Sequence changes in an antibody Fv directed at ribosomal protein uL22

The target was large ribosomal subunit protein uL22 from Myxococcota: MQARALVRGISMSPRKMRVVANLVRNKSVEHAVGLLDLMPKKAAGIISKAIKSAAANAEERSGGDASIDQLRIHTIAVDGGSIAKRWMPRSMGRANRINHRTSHLTVVVTDDE

The starting Fv, with its heavy chain (HC) and light chain (LC) each numbered sequentially, was: VH: QVKLQQSGAEFVKAGASVKLSCKTSGYTDDLYIIHWVKQSPGQGLEWIGEIDADDGETNYNQKFKGKATLTVDKSSSTAYMHLNSLTSEDSAVYYCTSVSSAEISWGQGTTVTVSS VL: DIELTQSPLSLPVSLGDQASISCTSSQSFKSRFGRFNIHWYLQKPGQSPKLLIYTVSHRASGVPDRFSGSGSGTDFTLKISRVEAADLGIYFCSQTYSSPTTFGGGTKLEIK

Folding the sequences together gives this model.
Amino acid sequence: MQARALVRGISMSPRKMRVVANLVRNKSVEHAVGLLDLMPKKAAGIISKAIKSAAANAEERSGGDASIDQLRIHTIAVDGGSIAKRWMPRSMGRANRINHRTSHLTVVVTDDE
Amino acid sequence: QVKLQQSGAEFVKAGASVKLSCKTSGYTDDLYIIHWVKQSPGQGLEWIGEIDADDGETNYNQKFKGKATLTVDKSSSTAYMHLNSLTSEDSAVYYCTSVSSAEISWGQGTTVTVSS
Amino acid sequence: DIELTQSPLSLPVSLGDQASISCTSSQSFKSRFGRFNIHWYLQKPGQSPKLLIYTVSHRASGVPDRFSGSGSGTDFTLKISRVEAADLGIYFCSQTYSSPTTFGGGTKLEIK
């Protein structure tokens, strides 16, 4: 049995998100949450929240039969989102366009294996 | 391997200020947080605050707001803690720490001794 | 702030003994993930603290299996099944459930 959480529009670059996501890939939910609680709050906080959401979805889908202690991370994927842009008028702008990268985070948890 | 090298012992008079340093090495990127911890004789460990090495964002224990100021210099991979208006209660060992791959790395500590 | 109370403050042992150290939180952790926010550190003489156990029961890299952690609610325990000379020092529990991070007052493990 699998359950998913999707977080869209994260104001953090995919590269930063992937560094932290890679540390918890294929780990148990319990282990991953513990590791992330010790880490920088930005990316780790976002990923920890997504893992907890996926685990809650698994518990609900199973009618309470899936124990959080038996869940593991099946998939954790970070995709690029839209690029948020801030435009400056050319007559005032000698400056660069400012691009703000966003990310989408997908977490799938499972009680298999 | 992550290493944190702290500056040497400080012997200062009450009322003065001190700036402690914590040089980091062994990180593959700048996506880490440096925490500062005070260890007083007989009082154990107190968390002072944290600073994001990437953008300099800080979060302070309310007890240390106004006492401690955290900064980072990315070009030298060095975090700093400034302690102002020193009193004998500030005499302690100060550690910097960081997290890397489920390990918490600690600097060796800097002893600050405040004389009346 | 969440207070962590450690017991005992000093624990004299003989080498080879079992040791048990208690950490009690002033507040119950309300989240069902809250129990994962208790960690243990060992500070050996003349050294900085080092992570020993995280998330109540998970050993940090290189920590021997004679160390174990357990607990829930407000009560947490660190056990050492056979004390060796390298285990001597001060043990601290820590919580990361609520800001600010706080530490227990320490338990000194020492030879009788």

All structures and binding outcomes described here were computed, not measured.

1. LC F33V, in CDR-L1, was predicted to be damaging. Neither the starting design nor this mutant could be placed reliably on the target, so no contact could explain the cost of the smaller side chain. The starting design remained the incumbent.

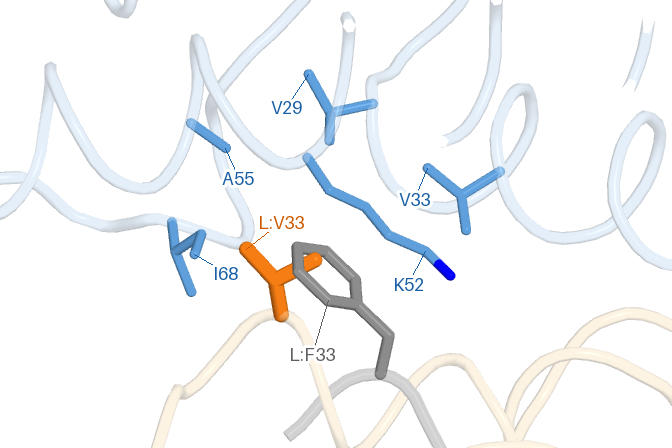
LC F33V near target Val33, Lys52 and Ile68, with the old side chain in gray, the new one in orange and target residues in blue. The close-ups each come from a single predicted structure, whose polar contacts are dashed; only those that persist from model to model count as bonds in the text.

2. LC S57R, in CDR-L2, was predicted to be advantageous and was carried forward. A credible bound arrangement emerged, in which LC Arg57 formed a salt bridge with target Glu30. Arginine's length and positive charge probably suited this helical glutamate better than the short, neutral serine.

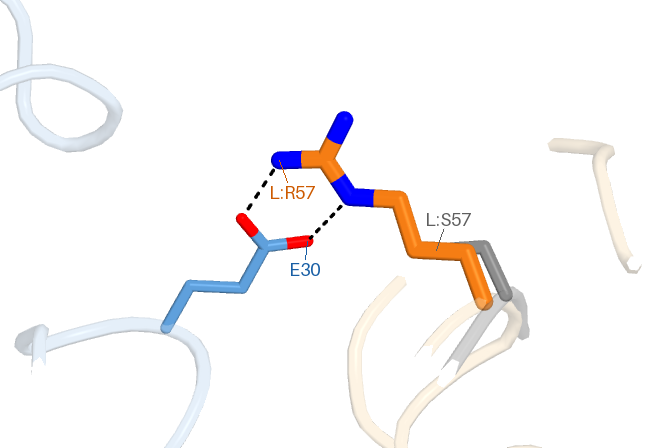
LC S57R and target Glu30.

3. In CDR-H3, HC I104F was predicted to be advantageous and joined the incumbent. Both side chains rested against target Leu38, while HC Ala102 lost its contact with target Leu35 in the mutant. The broader aromatic ring may have covered the hydrophobic Leu38 more fully.

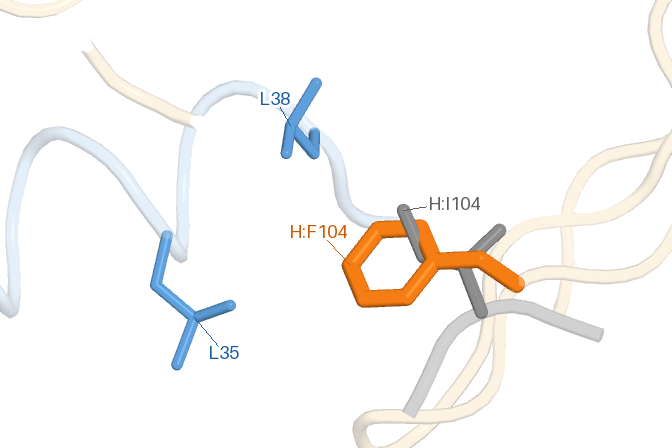
HC I104F with target Leu35 and Leu38.

4. The CDR-L2 change LC H58Y was predicted to be advantageous and was retained. Like histidine, tyrosine hydrogen-bonded to target Glu30 and lay against target His31. The contacts alone did not explain the gain, although the longer side chain may have offered better geometry.

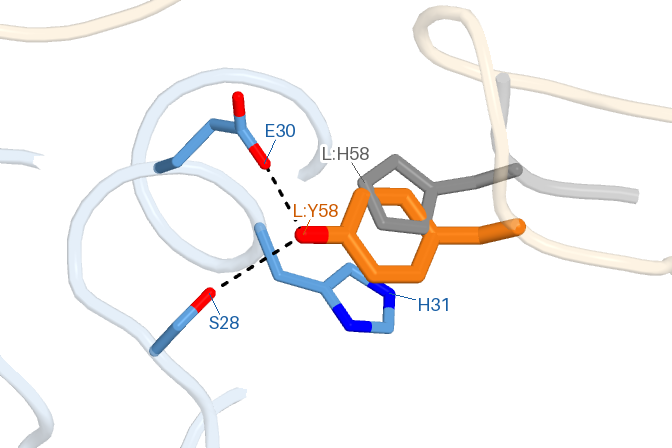
LC H58Y with target Ser28, Glu30 and His31.

5. HC D54A, in CDR-H2, was predicted to be tolerated, leaving the incumbent in place. The salt bridge to target Lys16 disappeared, while LC Phe36 gained contacts with target Glu30 and Val33. Either the ion pair contributed little or the new packing offset its loss.

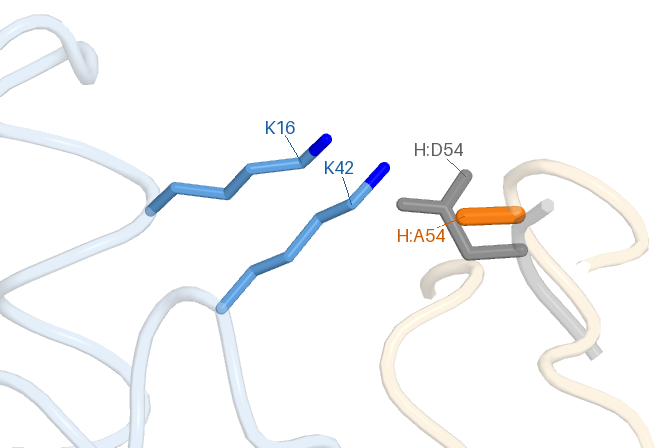
HC D54A with target Lys16 and Lys42.

6. HC D29Y, in CDR-H1, was predicted to be severely damaging. Aspartate had only grazed target Val19, and tyrosine found no stable partner. Elsewhere, HC Ile33 gained contact with target Lys41, and HC Phe104 with target Leu35. These differences did not account for so large a penalty.

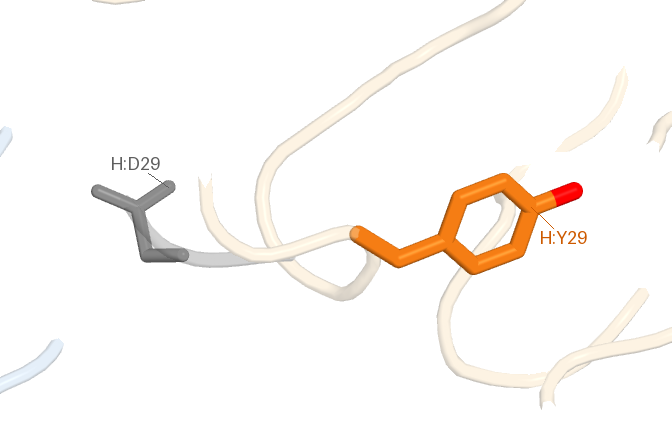
HC D29Y, with the earlier binder overlaid on the mutant's pose and no target residue near enough to show.

7. The mutant LC R35H, in CDR-L1, was predicted to be tolerated but was not adopted. Arginine had lain against target Glu30 and formed a salt bridge with it, whereas histidine made only glancing contact. This bridge appeared dispensable, perhaps because LC Arg57 already paired with the same glutamate.

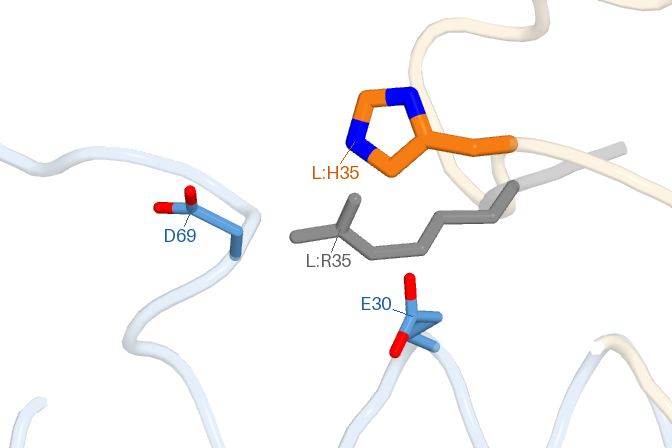
LC R35H with target Glu30 and Asp69.

8. At a framework position, LC Y54A was predicted to be strongly damaging. Tyrosine had hydrogen-bonded to target His31 and packed against both His31 and Leu35. Alanine kept none of this, and a new contact between LC Phe36 and target Glu30 evidently did not compensate.

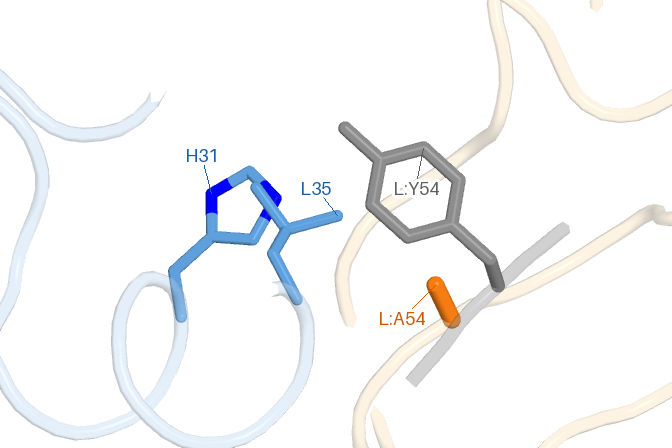
LC Y54A with target His31 and Leu35.

9. HC I33W, in CDR-H1, was predicted to be highly damaging. Isoleucine had contacted target Pro40, and tryptophan extended across target Met39, Pro40 and Lys41. LC Arg32 also gained target Ile68, and LC Phe36 gained target Glu30 and Val33. More contact was thus no benefit, possibly because the bulky indole disturbed the fit against this target loop.

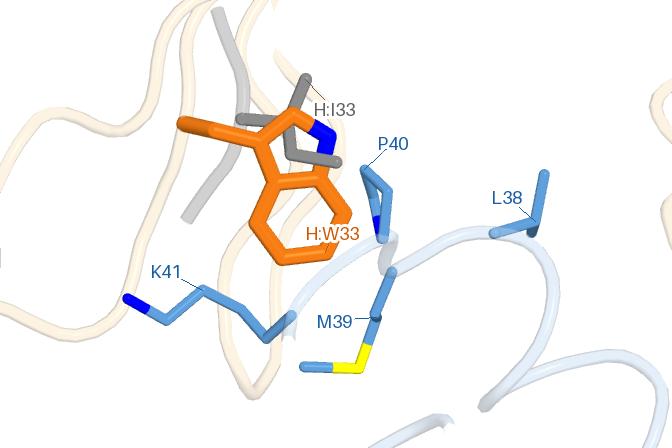
HC I33W with target Leu38, Met39, Pro40 and Lys41.

10. The framework change LC Y54S was predicted to be damaging. Serine preserved the hydrogen bond to target His31 but not the ring's packing on His31 and Leu35. LC His39 lost target Leu38 and LC Thr55 lost target Gly34, while HC Phe104 gained target Leu35. The penalty was smaller than with alanine, suggesting that the hydroxyl did part of tyrosine's work.

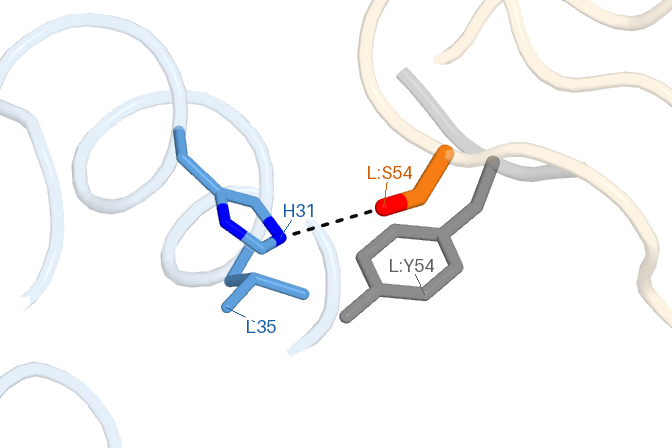
LC Y54S with target His31 and Leu35.

11. LC F33D was predicted to be severely damaging. In the incumbent, this CDR-L1 phenylalanine sat against target Lys52, Ala55, Ala56 and Ile68, whereas the mutant had no reliable bound arrangement. A carboxylate probably suited this largely nonpolar patch poorly. Together with the valine result, this pointed to a need for a large hydrophobic side chain.

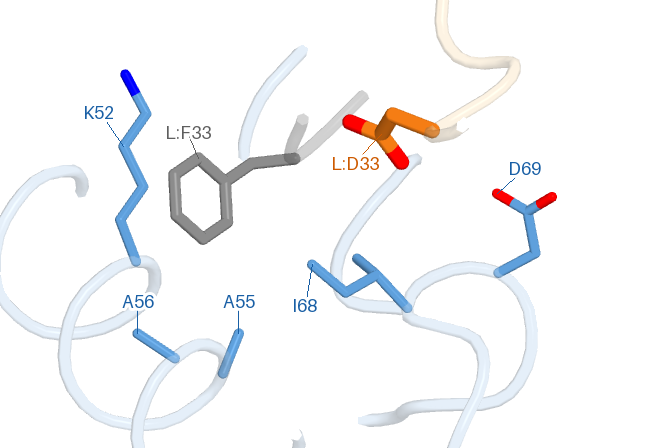
LC F33D overlaid on the earlier design's pose, with target Lys52, Ala55, Ala56 and Ile68.

12. In CDR-L2, LC Y58W was predicted to be damaging. Tryptophan still lay against target His31 but lacked the hydrogen bond to target Glu30 that both histidine and tyrosine had made. An aromatic ring alone therefore seemed insufficient without a suitably placed donor.

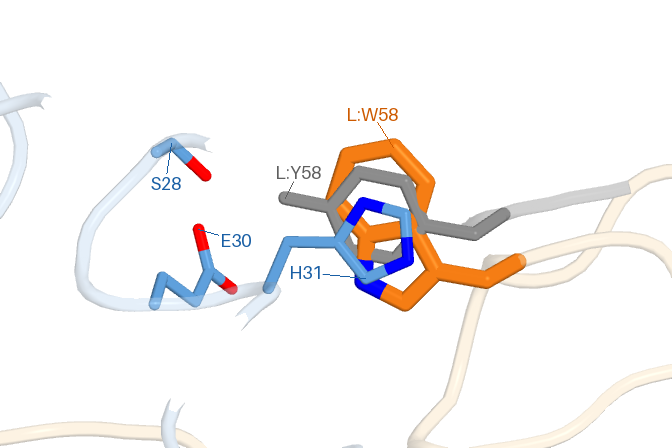
LC Y58W with target Ser28, Glu30 and His31.

13. HC S101G, in CDR-H3, was predicted to be advantageous, and the mutant became the incumbent. Serine had only brushed target Leu23 and Met39, whereas glycine formed a main-chain hydrogen bond with the backbone of target Leu38. LC Thr55 lost its contact with target Gly34. Removing the side chain probably let the loop approach or bend enough to make the new bond.

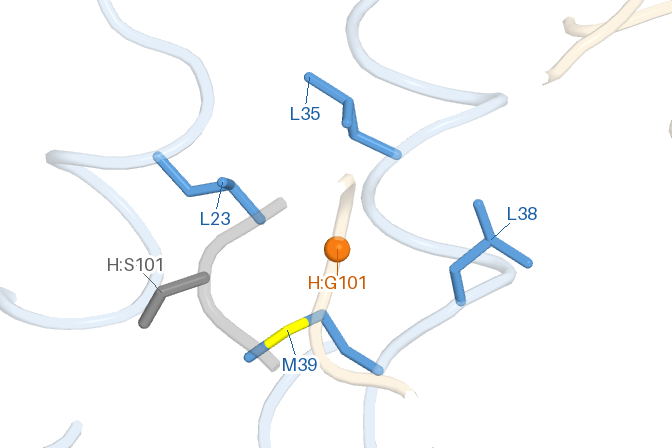
HC S101G, with the earlier binder overlaid on the mutant's pose, beside target Leu23, Leu35, Leu38 and Met39.

14. The conservative CDR-H3 change HC V99I was predicted to be damaging. Both residues packed against target Leu38, so the contacts gave no clear reason. There may have been little room for the extra carbon.

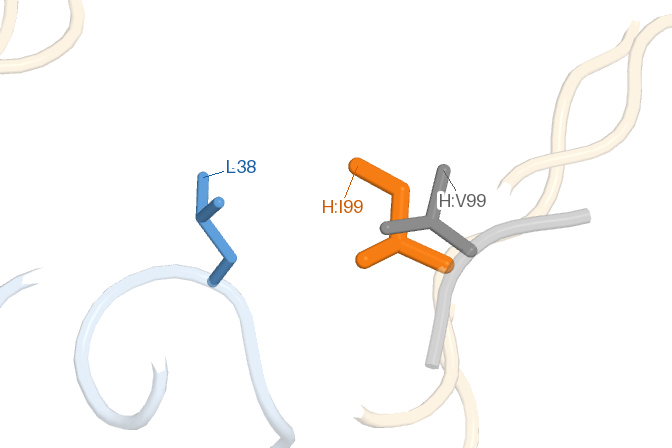
HC V99I and target Leu38.

15. LC G34N, in CDR-L1, was predicted to be tolerated and was not carried forward. A marginal contact with target Glu30 gave way to an equally marginal one with target Asp37, consistent with a minor role for this position.

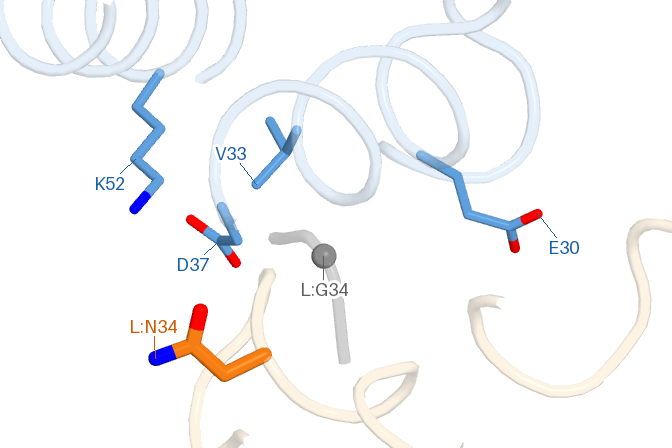
LC G34N with target Glu30, Val33, Asp37 and Lys52.

16. LC R35F, in CDR-L1, was predicted to be strongly damaging. Arginine had no persistent target contact in this incumbent, whereas phenylalanine packed against target Val29, Glu30, Val33 and Ile68. LC Phe33 gained target Ala56, and LC Thr55 gained packing on target Gly34 and a hydrogen bond to its backbone. However, the bond between HC Gly101 and target Leu38 was lost. Unlike the tolerated histidine, phenylalanine may have shifted the Fv into a poorer fit.

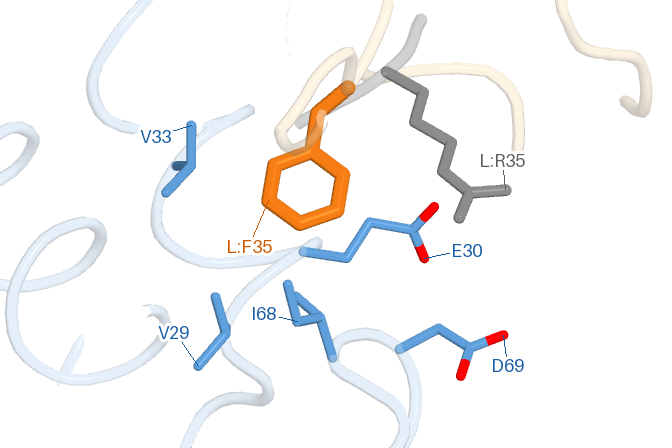
LC R35F with target Val29, Glu30, Val33 and Ile68.

17. The framework change LC Y54F was predicted to be highly damaging. The ring still packed against target His31, Leu35 and Leu38, but without the hydroxyl it made no hydrogen bond to His31. HC Gly101 lost its bond to target Leu38, and HC Leu31 lost target Lys16. Gains by LC Arg35 (a salt bridge to target Glu30), LC Phe36 (target Val33) and LC Thr55 (target Gly34) did not compensate. With the alanine and serine results, this suggested that both ring and hydroxyl mattered.

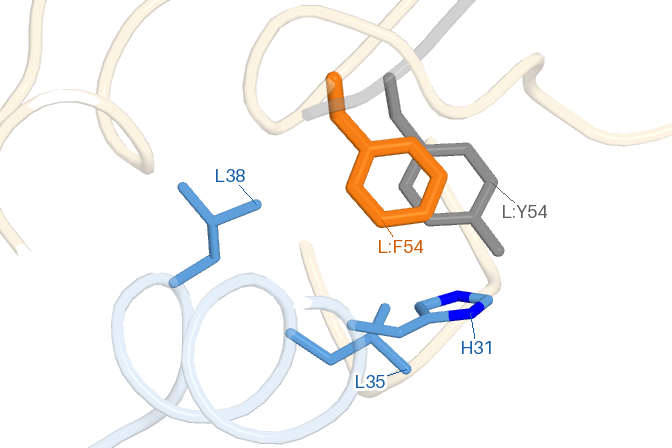
LC Y54F with target His31, Leu35 and Leu38.

The best design combined LC S57R, HC I104F, LC H58Y and HC S101G: VH: QVKLQQSGAEFVKAGASVKLSCKTSGYTDDLYIIHWVKQSPGQGLEWIGEIDADDGETNYNQKFKGKATLTVDKSSSTAYMHLNSLTSEDSAVYYCTSVSGAEFSWGQGTTVTVSS VL: DIELTQSPLSLPVSLGDQASISCTSSQSFKSRFGRFNIHWYLQKPGQSPKLLIYTVRYRASGVPDRFSGSGSGTDFTLKISRVEAADLGIYFCSQTYSSPTTFGGGTKLEIK

Its predicted binding was far better than that of the starting design, and its interface was modelled with moderate confidence.

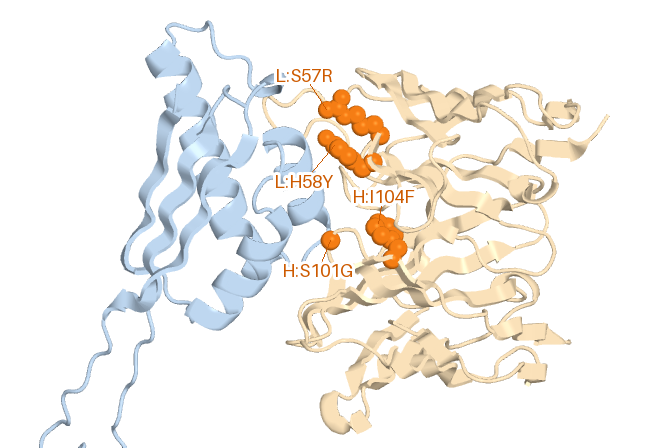
The final complex, with the target in pale blue, the binder in pale orange and side chains that differ from the start as orange spheres.

Overall, the predictions favored a binder centered on the target helix carrying Glu30, His31, Leu35 and Leu38. At Glu30 and His31, they favored a long cation (LC Arg57) and aromatic rings bearing hydroxyl groups (LC Tyr54 and Tyr58). At Leu38, they favored closely fitted hydrophobic residues (HC Val99 and Phe104) and a glycine able to bond backbone to backbone (HC Gly101). On the flanks, they preferred a large hydrophobe at LC Phe33, against target Val33, Lys52 and Ile68, and the moderate size of HC Ile33 at target Pro40.

Salt bridges also joined HC Asp54 to target Lys16, HC Asp55 to target Lys42 and LC Arg32 to target Glu59, but only the first was probed, and it appeared dispensable. The predictions disfavored losing the ring or hydroxyl of LC Tyr54, shrinking or charging LC Phe33, enlarging HC Ile33, HC Val99 or LC Tyr58, and placing tyrosine at HC position 29 or phenylalanine at LC position 35. Extra packing did not by itself improve predicted binding, particularly where it came with the loss of a hydrogen bond to the central helix.